# Side-chain substitutions in a nanobody directed at an acyl-CoA thioesterase

A surface rich in charged groups poses a chemical problem for a binder, which must compensate for the water it displaces while finding enough nonpolar surface to pack against. The site considered here, on an acyl-CoA thioesterase from the Terrabacteria group, combined strands bearing arginines and carboxylates with an N-terminal loop and a loop near the C-terminus.

Target sequence: MQNELLAAFPVIYEQDVAWGDMDAFQHVNNAVYLRYFESARIRYFEQTPMFDIMKAEGVGPIVHSHRIRYRFPLTYPDRIRTGVRVAGVGRDRILVAYRLISLEHGVVAAEGDTTIVFLDYRAGRKAPVPEPVLRAFDRIEGWSPDARPPLP

Starting nanobody: QVQLQESGGGVVGPGGSLRLACAFSGRTSSNYRVAWFRQTPGEERDFVAAIRLNGGGTSYGDFVEGRFTITRDNAKNTVNLQMNFLKPEDTADYYCAAFDLSDPLNTKQYWGQGTQVTVSS

Predicted starting complex, target first:
Amino acid sequence: MQNELLAAFPVIYEQDVAWGDMDAFQHVNNAVYLRYFESARIRYFEQTPMFDIMKAEGVGPIVHSHRIRYRFPLTYPDRIRTGVRVAGVGRDRILVAYRLISLEHGVVAAEGDTTIVFLDYRAGRKAPVPEPVLRAFDRIEGWSPDARPPLP
Amino acid sequence: QVQLQESGGGVVGPGGSLRLACAFSGRTSSNYRVAWFRQTPGEERDFVAAIRLNGGGTSYGDFVEGRFTITRDNAKNTVNLQMNFLKPEDTADYYCAAFDLSDPLNTKQYWGQGTQVTVSS
Repeated sequence: MQNELLAAFPVIYEQDVAWGDMDAFQHVNNAVYLRYFESARIRYFEQTPMFDIMKAEGVGPIVHSHRIRYRFPLTYPDRIRTGVRVAGVGRDRILVAYRLISLEHGVVAAEGDTTIVFLDYRAGRKAPVPEPVLRAFDRIEGWSPDARPPLP
Repeated sequence: QVQLQESGGGVVGPGGSLRLACAFSGRTSSNYRVAWFRQTPGEERDFVAAIRLNGGGTSYGDFVEGRFTITRDNAKNTVNLQMNFLKPEDTADYYCAAFDLSDPLNTKQYWGQGTQVTVSS
């Protein structure tokens, strides 16, 4: 029943908790959760032309900010799954949301989001979210193009 | 809070059709999404189809292959799944779920009790 916890998330990434992810308090260090989110976010972006467009045109993502709510302290050993979805779309930015679960304990360990801003790295300024990337989000998230969720 | 009740399951021969309905109490924010999942014993639930309550955006699992259509009926507060060209491998318990996606830091989800679909050869 653990995949029911991630039923709202179109992309899921599974990985192990590494021994070295823990700190002196014997739990996964709070900052490491952002690495788990990053790995899952990359899995999502790999299903879009995001990185091809970055290479061809120099327009791509940069992290603006994160929020995270910790619900259960992870420990080694464990396996974890991180669900990823796009929660909002603006002109030059998106909000990516996550839910991380512990398979060993069957619980939600964390939830969070990331604001991603699009830059034209060649011009040194913000850029619109590329249209082919938006179309990929529509496919992955099941949006009609005129009903993309706004930024909260 | 949302409560869900599925109906319309039954037994049908291969190639047949069934129409499932999910009745729900209330309509909430534009971020609510209603979905159908299916499950066979001993397996995880598989995504079938989803529709957003506002805007009507839809998505389908790969195995659907154009055979199913999810729709909403705002007047009846229902979401329906029209299933055509049914195959024996479509046999499963079908569950309706609703997701409140308005808070990225607190995803809420609600499940119905399920309705059985049997496609007998």

Residues are numbered sequentially along each chain, without an antibody numbering scheme. All structures and effects on binding came from computational prediction, not laboratory measurement.

Initially, the binder's third complementarity-determining region (CDR3) lay against the target's strands and, together with framework residues, the N-terminal loop. CDR2 reached target Trp143.

## 1. Pro104→Arg

Bearing Pro104→Arg, the binder was predicted to bind far less strongly than the starting design. The CDR3 proline had rested against target Leu95 and Asp113, whereas the variant could not be placed reliably. A long cation may be poorly accommodated near target Arg67 and Arg85.

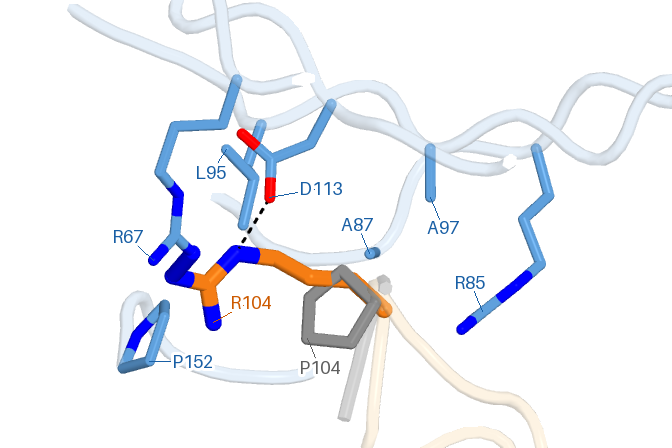
Pro104→Arg near target Arg67, Arg85, Leu95 and Asp113, with the old side chain gray, the new one orange and target residues blue. Here and below, any dashes link polar atoms that lie close in one sampled model; the text follows the consensus of the predictions, so the two can differ.

## 2. Gly57→Asp and Ser59→Arg

The Gly57→Asp, Ser59→Arg variant was built from the starting design, and its modelled binding was about the same. In CDR2, Asp57 only grazed the target loop around Trp143, as glycine had, while Arg59 made firmer contact with target Gly142. These peripheral changes were not retained.

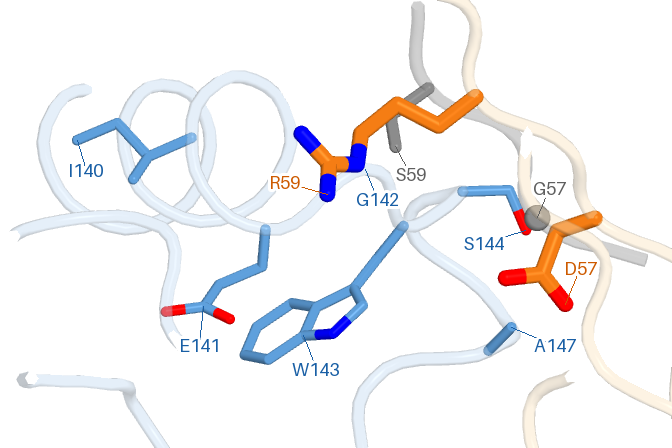
Gly57→Asp and Ser59→Arg beside target Gly142, Trp143 and Ser144.

## 3. Arg33→Tyr and Thr58→Asp

With Arg33→Tyr and Thr58→Asp, binding was expected to stay roughly level with the starting design. In CDR1, Tyr33 replaced marginal contacts with packing against target Ala7 and Ala8 and a hydrogen bond to the Ala7 backbone, while Asp58 in CDR2 found no steady partner. Packing lost elsewhere, including on target Phe9 and Leu95, may have offset the gains. Neither substitution was kept.

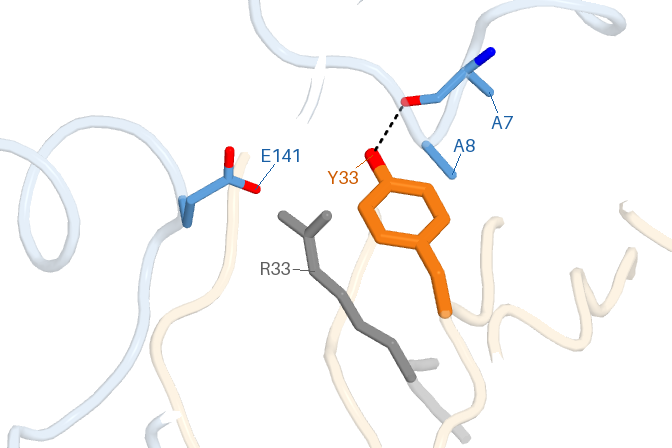
Arg33→Tyr with target Ala7, Ala8 and Glu141.

## 4. Pro104→Asn and Leu105→Asp

Carrying Pro104→Asn and Leu105→Asp, the binder had far weaker predicted binding than the starting design. Leu105 had packed against target Arg67 and Gly112, its backbone bonding to target Arg71. No dependable complex emerged for the variant. Burying a carboxylate in place of leucine could be costly, although this pair alone could not separate the two substitutions.

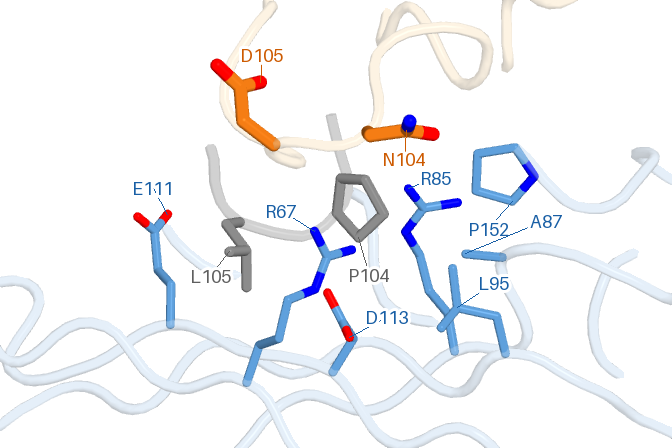
Pro104→Asn and Leu105→Asp near target Arg67, Leu95 and Asp113.

## 5. Pro104→Asn

The Pro104→Asn variant, also built from the starting design, was computed to bind about equally well. Asn104 hydrogen-bonded to target Arg85 and Asp113, but binder Leu101 lost its backbone bond to that arginine. The substitution was not kept, yet its tolerance implicated Leu105→Asp in the preceding loss.

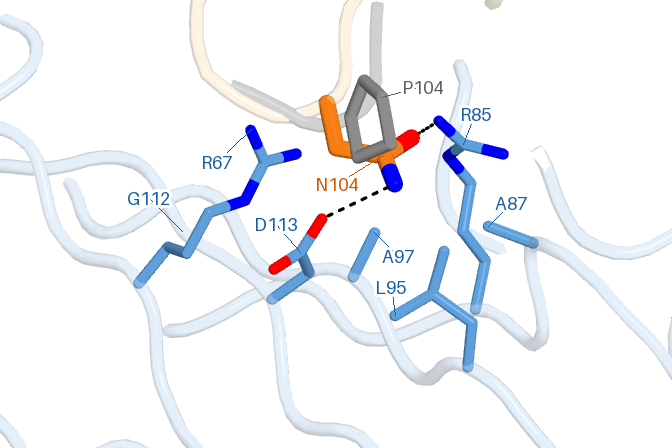
Pro104→Asn with target Arg85, Ala97 and Asp113.

## 6. Thr58→Ile and Phe99→Trp

Once Thr58→Ile and Phe99→Trp were introduced, binding was expected to decrease relative to the starting design. Ile58 made no persistent contact, and Trp99 in CDR3 covered target Ala7 and Ala8 just as phenylalanine had. Binder Gln109 lost its bond to the target Glu4 backbone, so the larger ring may have disturbed its neighbours. Both substitutions were dropped.

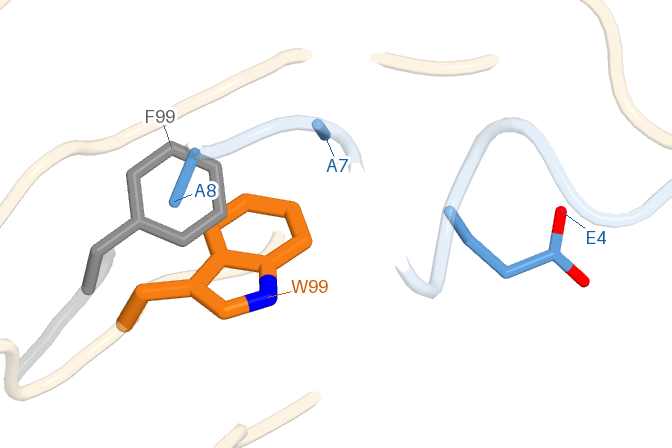
Phe99→Trp beside target Glu4, Ala7 and Ala8.

## 7. Pro104→Ser and Gln109→Ile

Bearing Pro104→Ser and Gln109→Ile, the binder was predicted to bind more strongly than the starting design. Ser104 kept contact with target Asp113 and added a hydrogen bond, a natural pairing of hydroxyl and carboxylate. Further along CDR3, Ile109 exchanged a bond to the target Glu4 backbone for packing against target Leu5 and Ala8. Their contributions were not separated, and the variant became the best design so far.

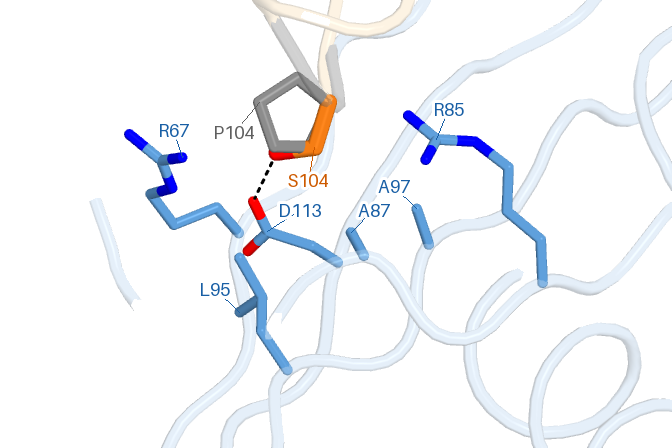
Pro104→Ser near target Arg85, Leu95 and Asp113.

## 8. Asp103→Asn and Leu105→Phe

The Asp103→Asn, Leu105→Phe variant was built from the best design so far and was modelled as much the weaker binder. Asn103 gained a backbone bond to target Arg85, and Phe105 spread across more of the strands than leucine had. However, binder Thr107 lost its backbone bonds to target Arg99 and Glu111, suggesting that the broader contact came at the cost of displacing CDR3.

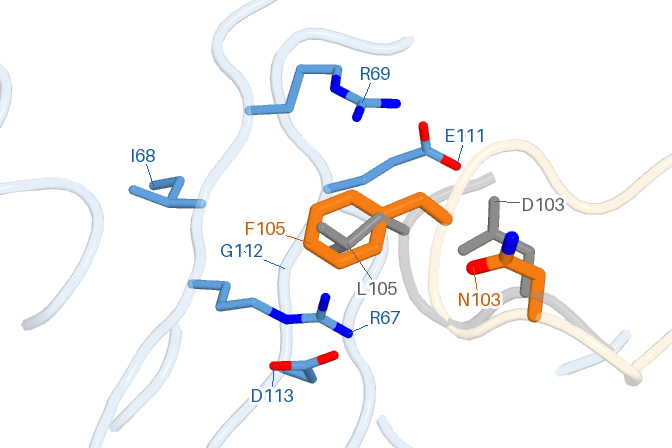
Leu105→Phe and Asp103→Asn with target Arg67, Arg69, Glu111 and Asp113.

## 9. Arg52→Asn

With Arg52→Asn alone, binding was expected to fall below that of variant 7. This CDR2 position traded packing against target Trp143 for hydrogen bonds to the backbone of target Glu141 and Gly142. The salt bridge from binder Arg45 to target Glu4 also disappeared, and the new bonds apparently did not compensate.

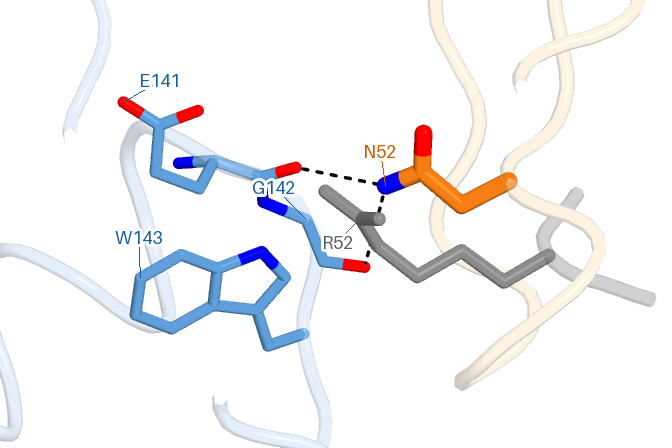
Arg52→Asn beside target Glu141, Gly142 and Trp143.

## 10. Arg52→Asn, Phe99→Leu and Asp103→Asn

Carrying Arg52→Asn, Phe99→Leu and Asp103→Asn, the binder had stronger predicted binding than variant 7. Asn52 made the same bonds as in variant 9, now accompanied by one from the binder's Gly55 backbone to target Ser144. Leu99 still covered target Ala7 and Ala8, and Asn103 merely brushed target Arg85. Since Asn52 alone had been unfavourable, the gain presumably required one or both CDR3 changes. All three were carried forward.

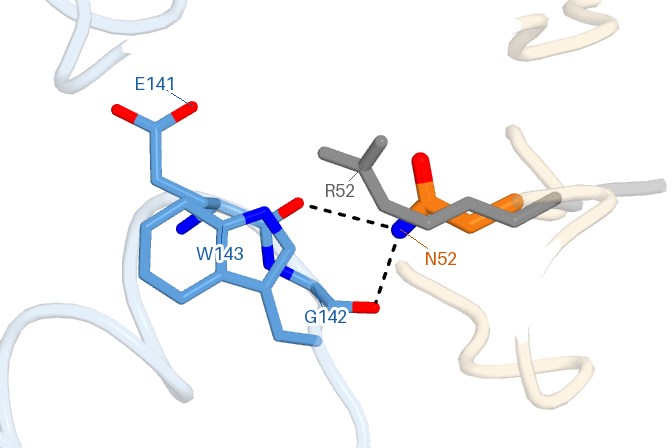
Arg52→Asn in the triple variant, with target Glu141, Gly142 and Trp143.

## 11. Gly57→Ala and Asn106→Gly

The Gly57→Ala, Asn106→Gly variant was derived from variant 10 and was computed to be the weaker binder. Ala57 met target Trp143, but the bonds from binder Asn52 to target Glu141 and from binder Gly55 to target Ser144 were lost. Position 106 in CDR3 remained marginal. Either the added methyl group or greater CDR3 flexibility could have been responsible.

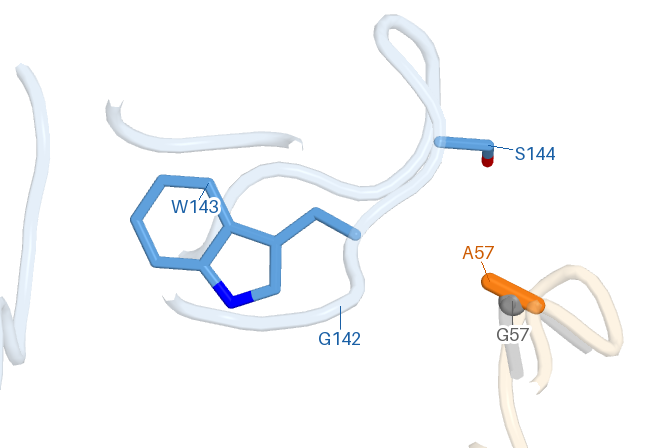
Gly57→Ala near target Gly142, Trp143 and Ser144.

## 12. Thr58→Ile, Leu99→Ala and Leu105→Ser

After Thr58→Ile, Leu99→Ala and Leu105→Ser, binding was expected to drop sharply relative to variant 10. The binder's placement was too uncertain to assign contacts. Thr58 had been peripheral, whereas the leucines had covered the target's N-terminal alanines and strand surface, so lost nonpolar packing was a plausible cause.

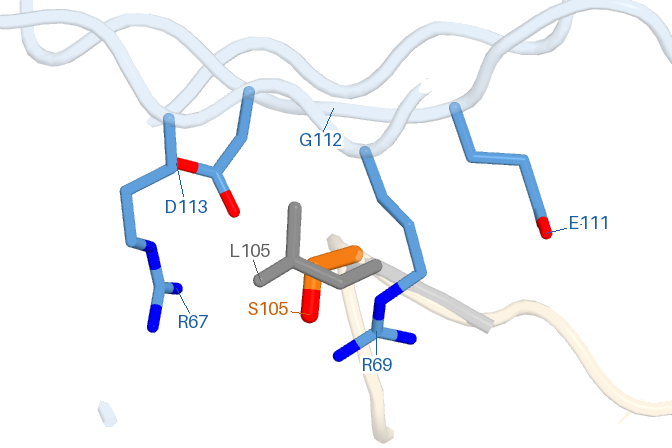
Leu105→Ser with target Arg67, Gly112 and Asp113.

## 13. Gly57→Glu

Bearing Gly57→Glu, the binder was predicted to bind less strongly than variant 10. Glu57 lay against target Gly142 and Trp143, yet binder Arg33 and Asn52 lost their bonds to the target Glu141 backbone, as did binder Gly55 to target Ser144. This single change suggested that a side chain here disrupted the bonding around Asn52. Aspartate had been tolerated in variant 2, but that design still carried Arg52.

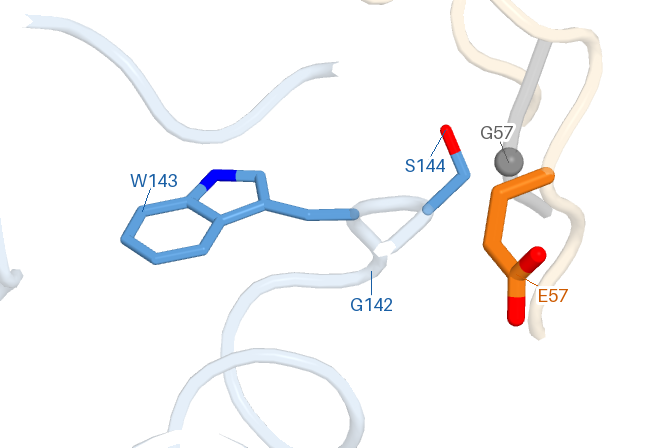
Gly57→Glu beside target Gly142, Trp143 and Ser144.

## 14. Leu105→Ile and Ile109→Phe

The Leu105→Ile, Ile109→Phe variant, built from variant 10, was modelled as a far weaker binder. The β-branched Ile105 kept contact with target Arg67 and Gly112 but not Asp113, and Phe109 contacted target Glu4 in place of Leu5. The salt bridge from binder Glu44 to target Arg81 was also lost. Preserving hydrophobicity without shape appeared insufficient, although neither substitution was tested alone.

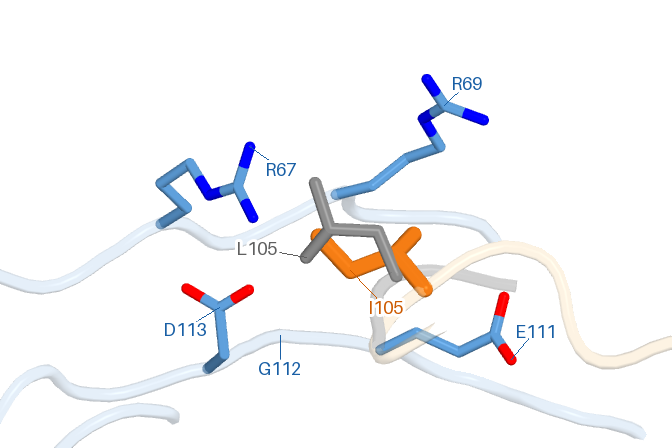
Leu105→Ile near target Arg67, Gly112 and Asp113.

## 15. Ile109→Gln

Once Ile109→Gln restored the original residue, binding was expected to increase relative to variant 10. Isoleucine had packed against target Leu5 and Ala7. Glutamine kept the latter contact and hydrogen-bonded to the backbone of target Glu4, Ala7 and Ala8, probably satisfying polar groups that a hydrocarbon could not. This became the best design so far. It also hinted that Ser104 had driven the gain in variant 7, although the backgrounds differed.

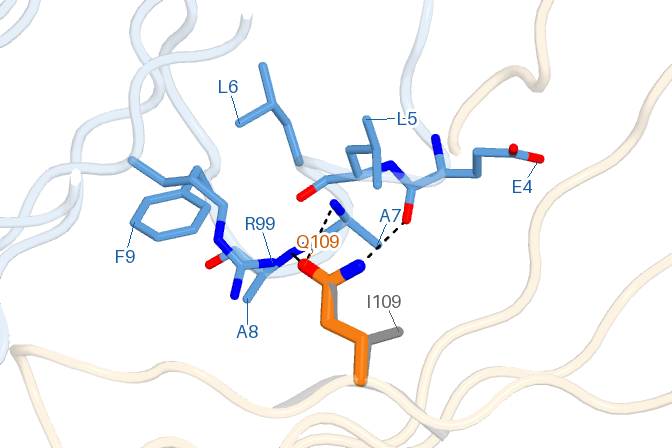
Ile109→Gln with target Glu4, Leu5, Ala7 and Ala8.

## 16. Gly57→Asn and Leu101→Glu

Carrying Gly57→Asn and Leu101→Glu, the binder had far weaker predicted binding than variant 15. Asn57 bonded to target Ser144, but target Glu141 lost its salt bridge to binder Arg33 and its backbone bond to binder Asn52. In CDR3, Glu101 kept leucine's contacts with target Arg85 without forming a salt bridge, so the contacts left its share of the loss unexplained.

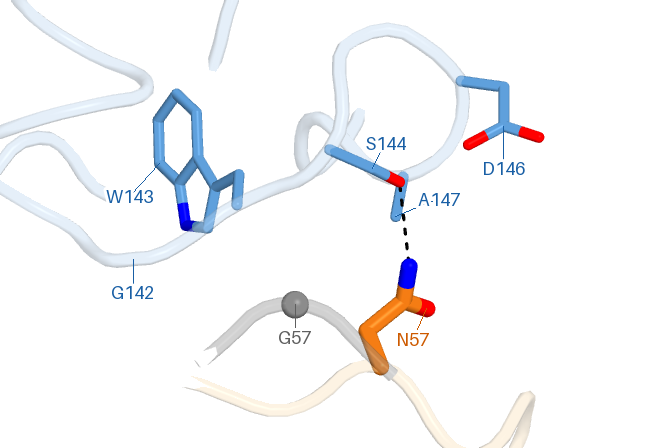
Gly57→Asn beside target Gly142, Trp143 and Ser144.

## The resulting design and the preferences of the site

Variant 15 was the best overall, with far stronger predicted binding than the starting design and a confidently modelled interface. It retained Arg52→Asn, Phe99→Leu, Asp103→Asn and Pro104→Ser.

Final sequence: QVQLQESGGGVVGPGGSLRLACAFSGRTSSNYRVAWFRQTPGEERDFVAAINLNGGGTSYGDFVEGRFTITRDNAKNTVNLQMNFLKPEDTADYYCAALDLSNSLNTKQYWGQGTQVTVSS

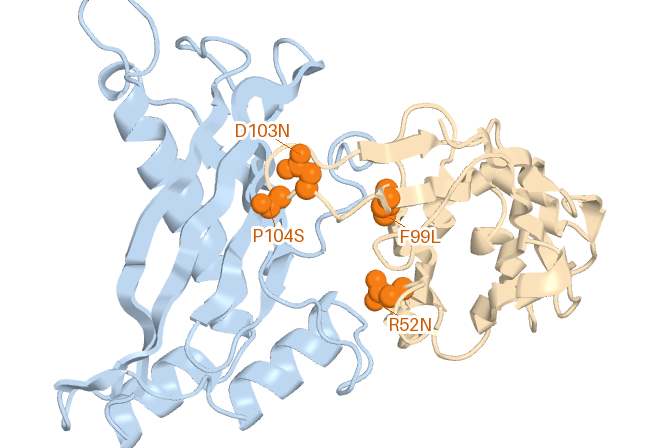
The whole final complex, with the target pale blue, the binder pale orange and side chains that differ from the start as orange spheres.

Against the target's strands, the predictions favoured a compact residue at binder position 104, with serine bonding to target Asp113, and leucine at 105. Binder Leu101 and Thr107 supplied backbone bonds on either side. Arginine at 104 was strongly disfavoured, as was every variant replacing Leu105, although each of those carried other changes.

At the target's N-terminus, they favoured glutamine over isoleucine at binder position 109 and a medium-sized nonpolar residue at 99, the latter judged only in combinations. Framework Phe37 and Trp111 added packing, while binder Arg45 and Glu44 paired with target Glu4 and Arg81, respectively.

Near the target's C-terminus, they favoured polar bonding from binder Arg33, Asn52 and the Gly55 backbone, with Asn52 advantageous only as part of its triple substitution. In that setting, side chains at binder position 57 were best avoided, since the contacts they added repeatedly came with the loss of existing hydrogen bonds.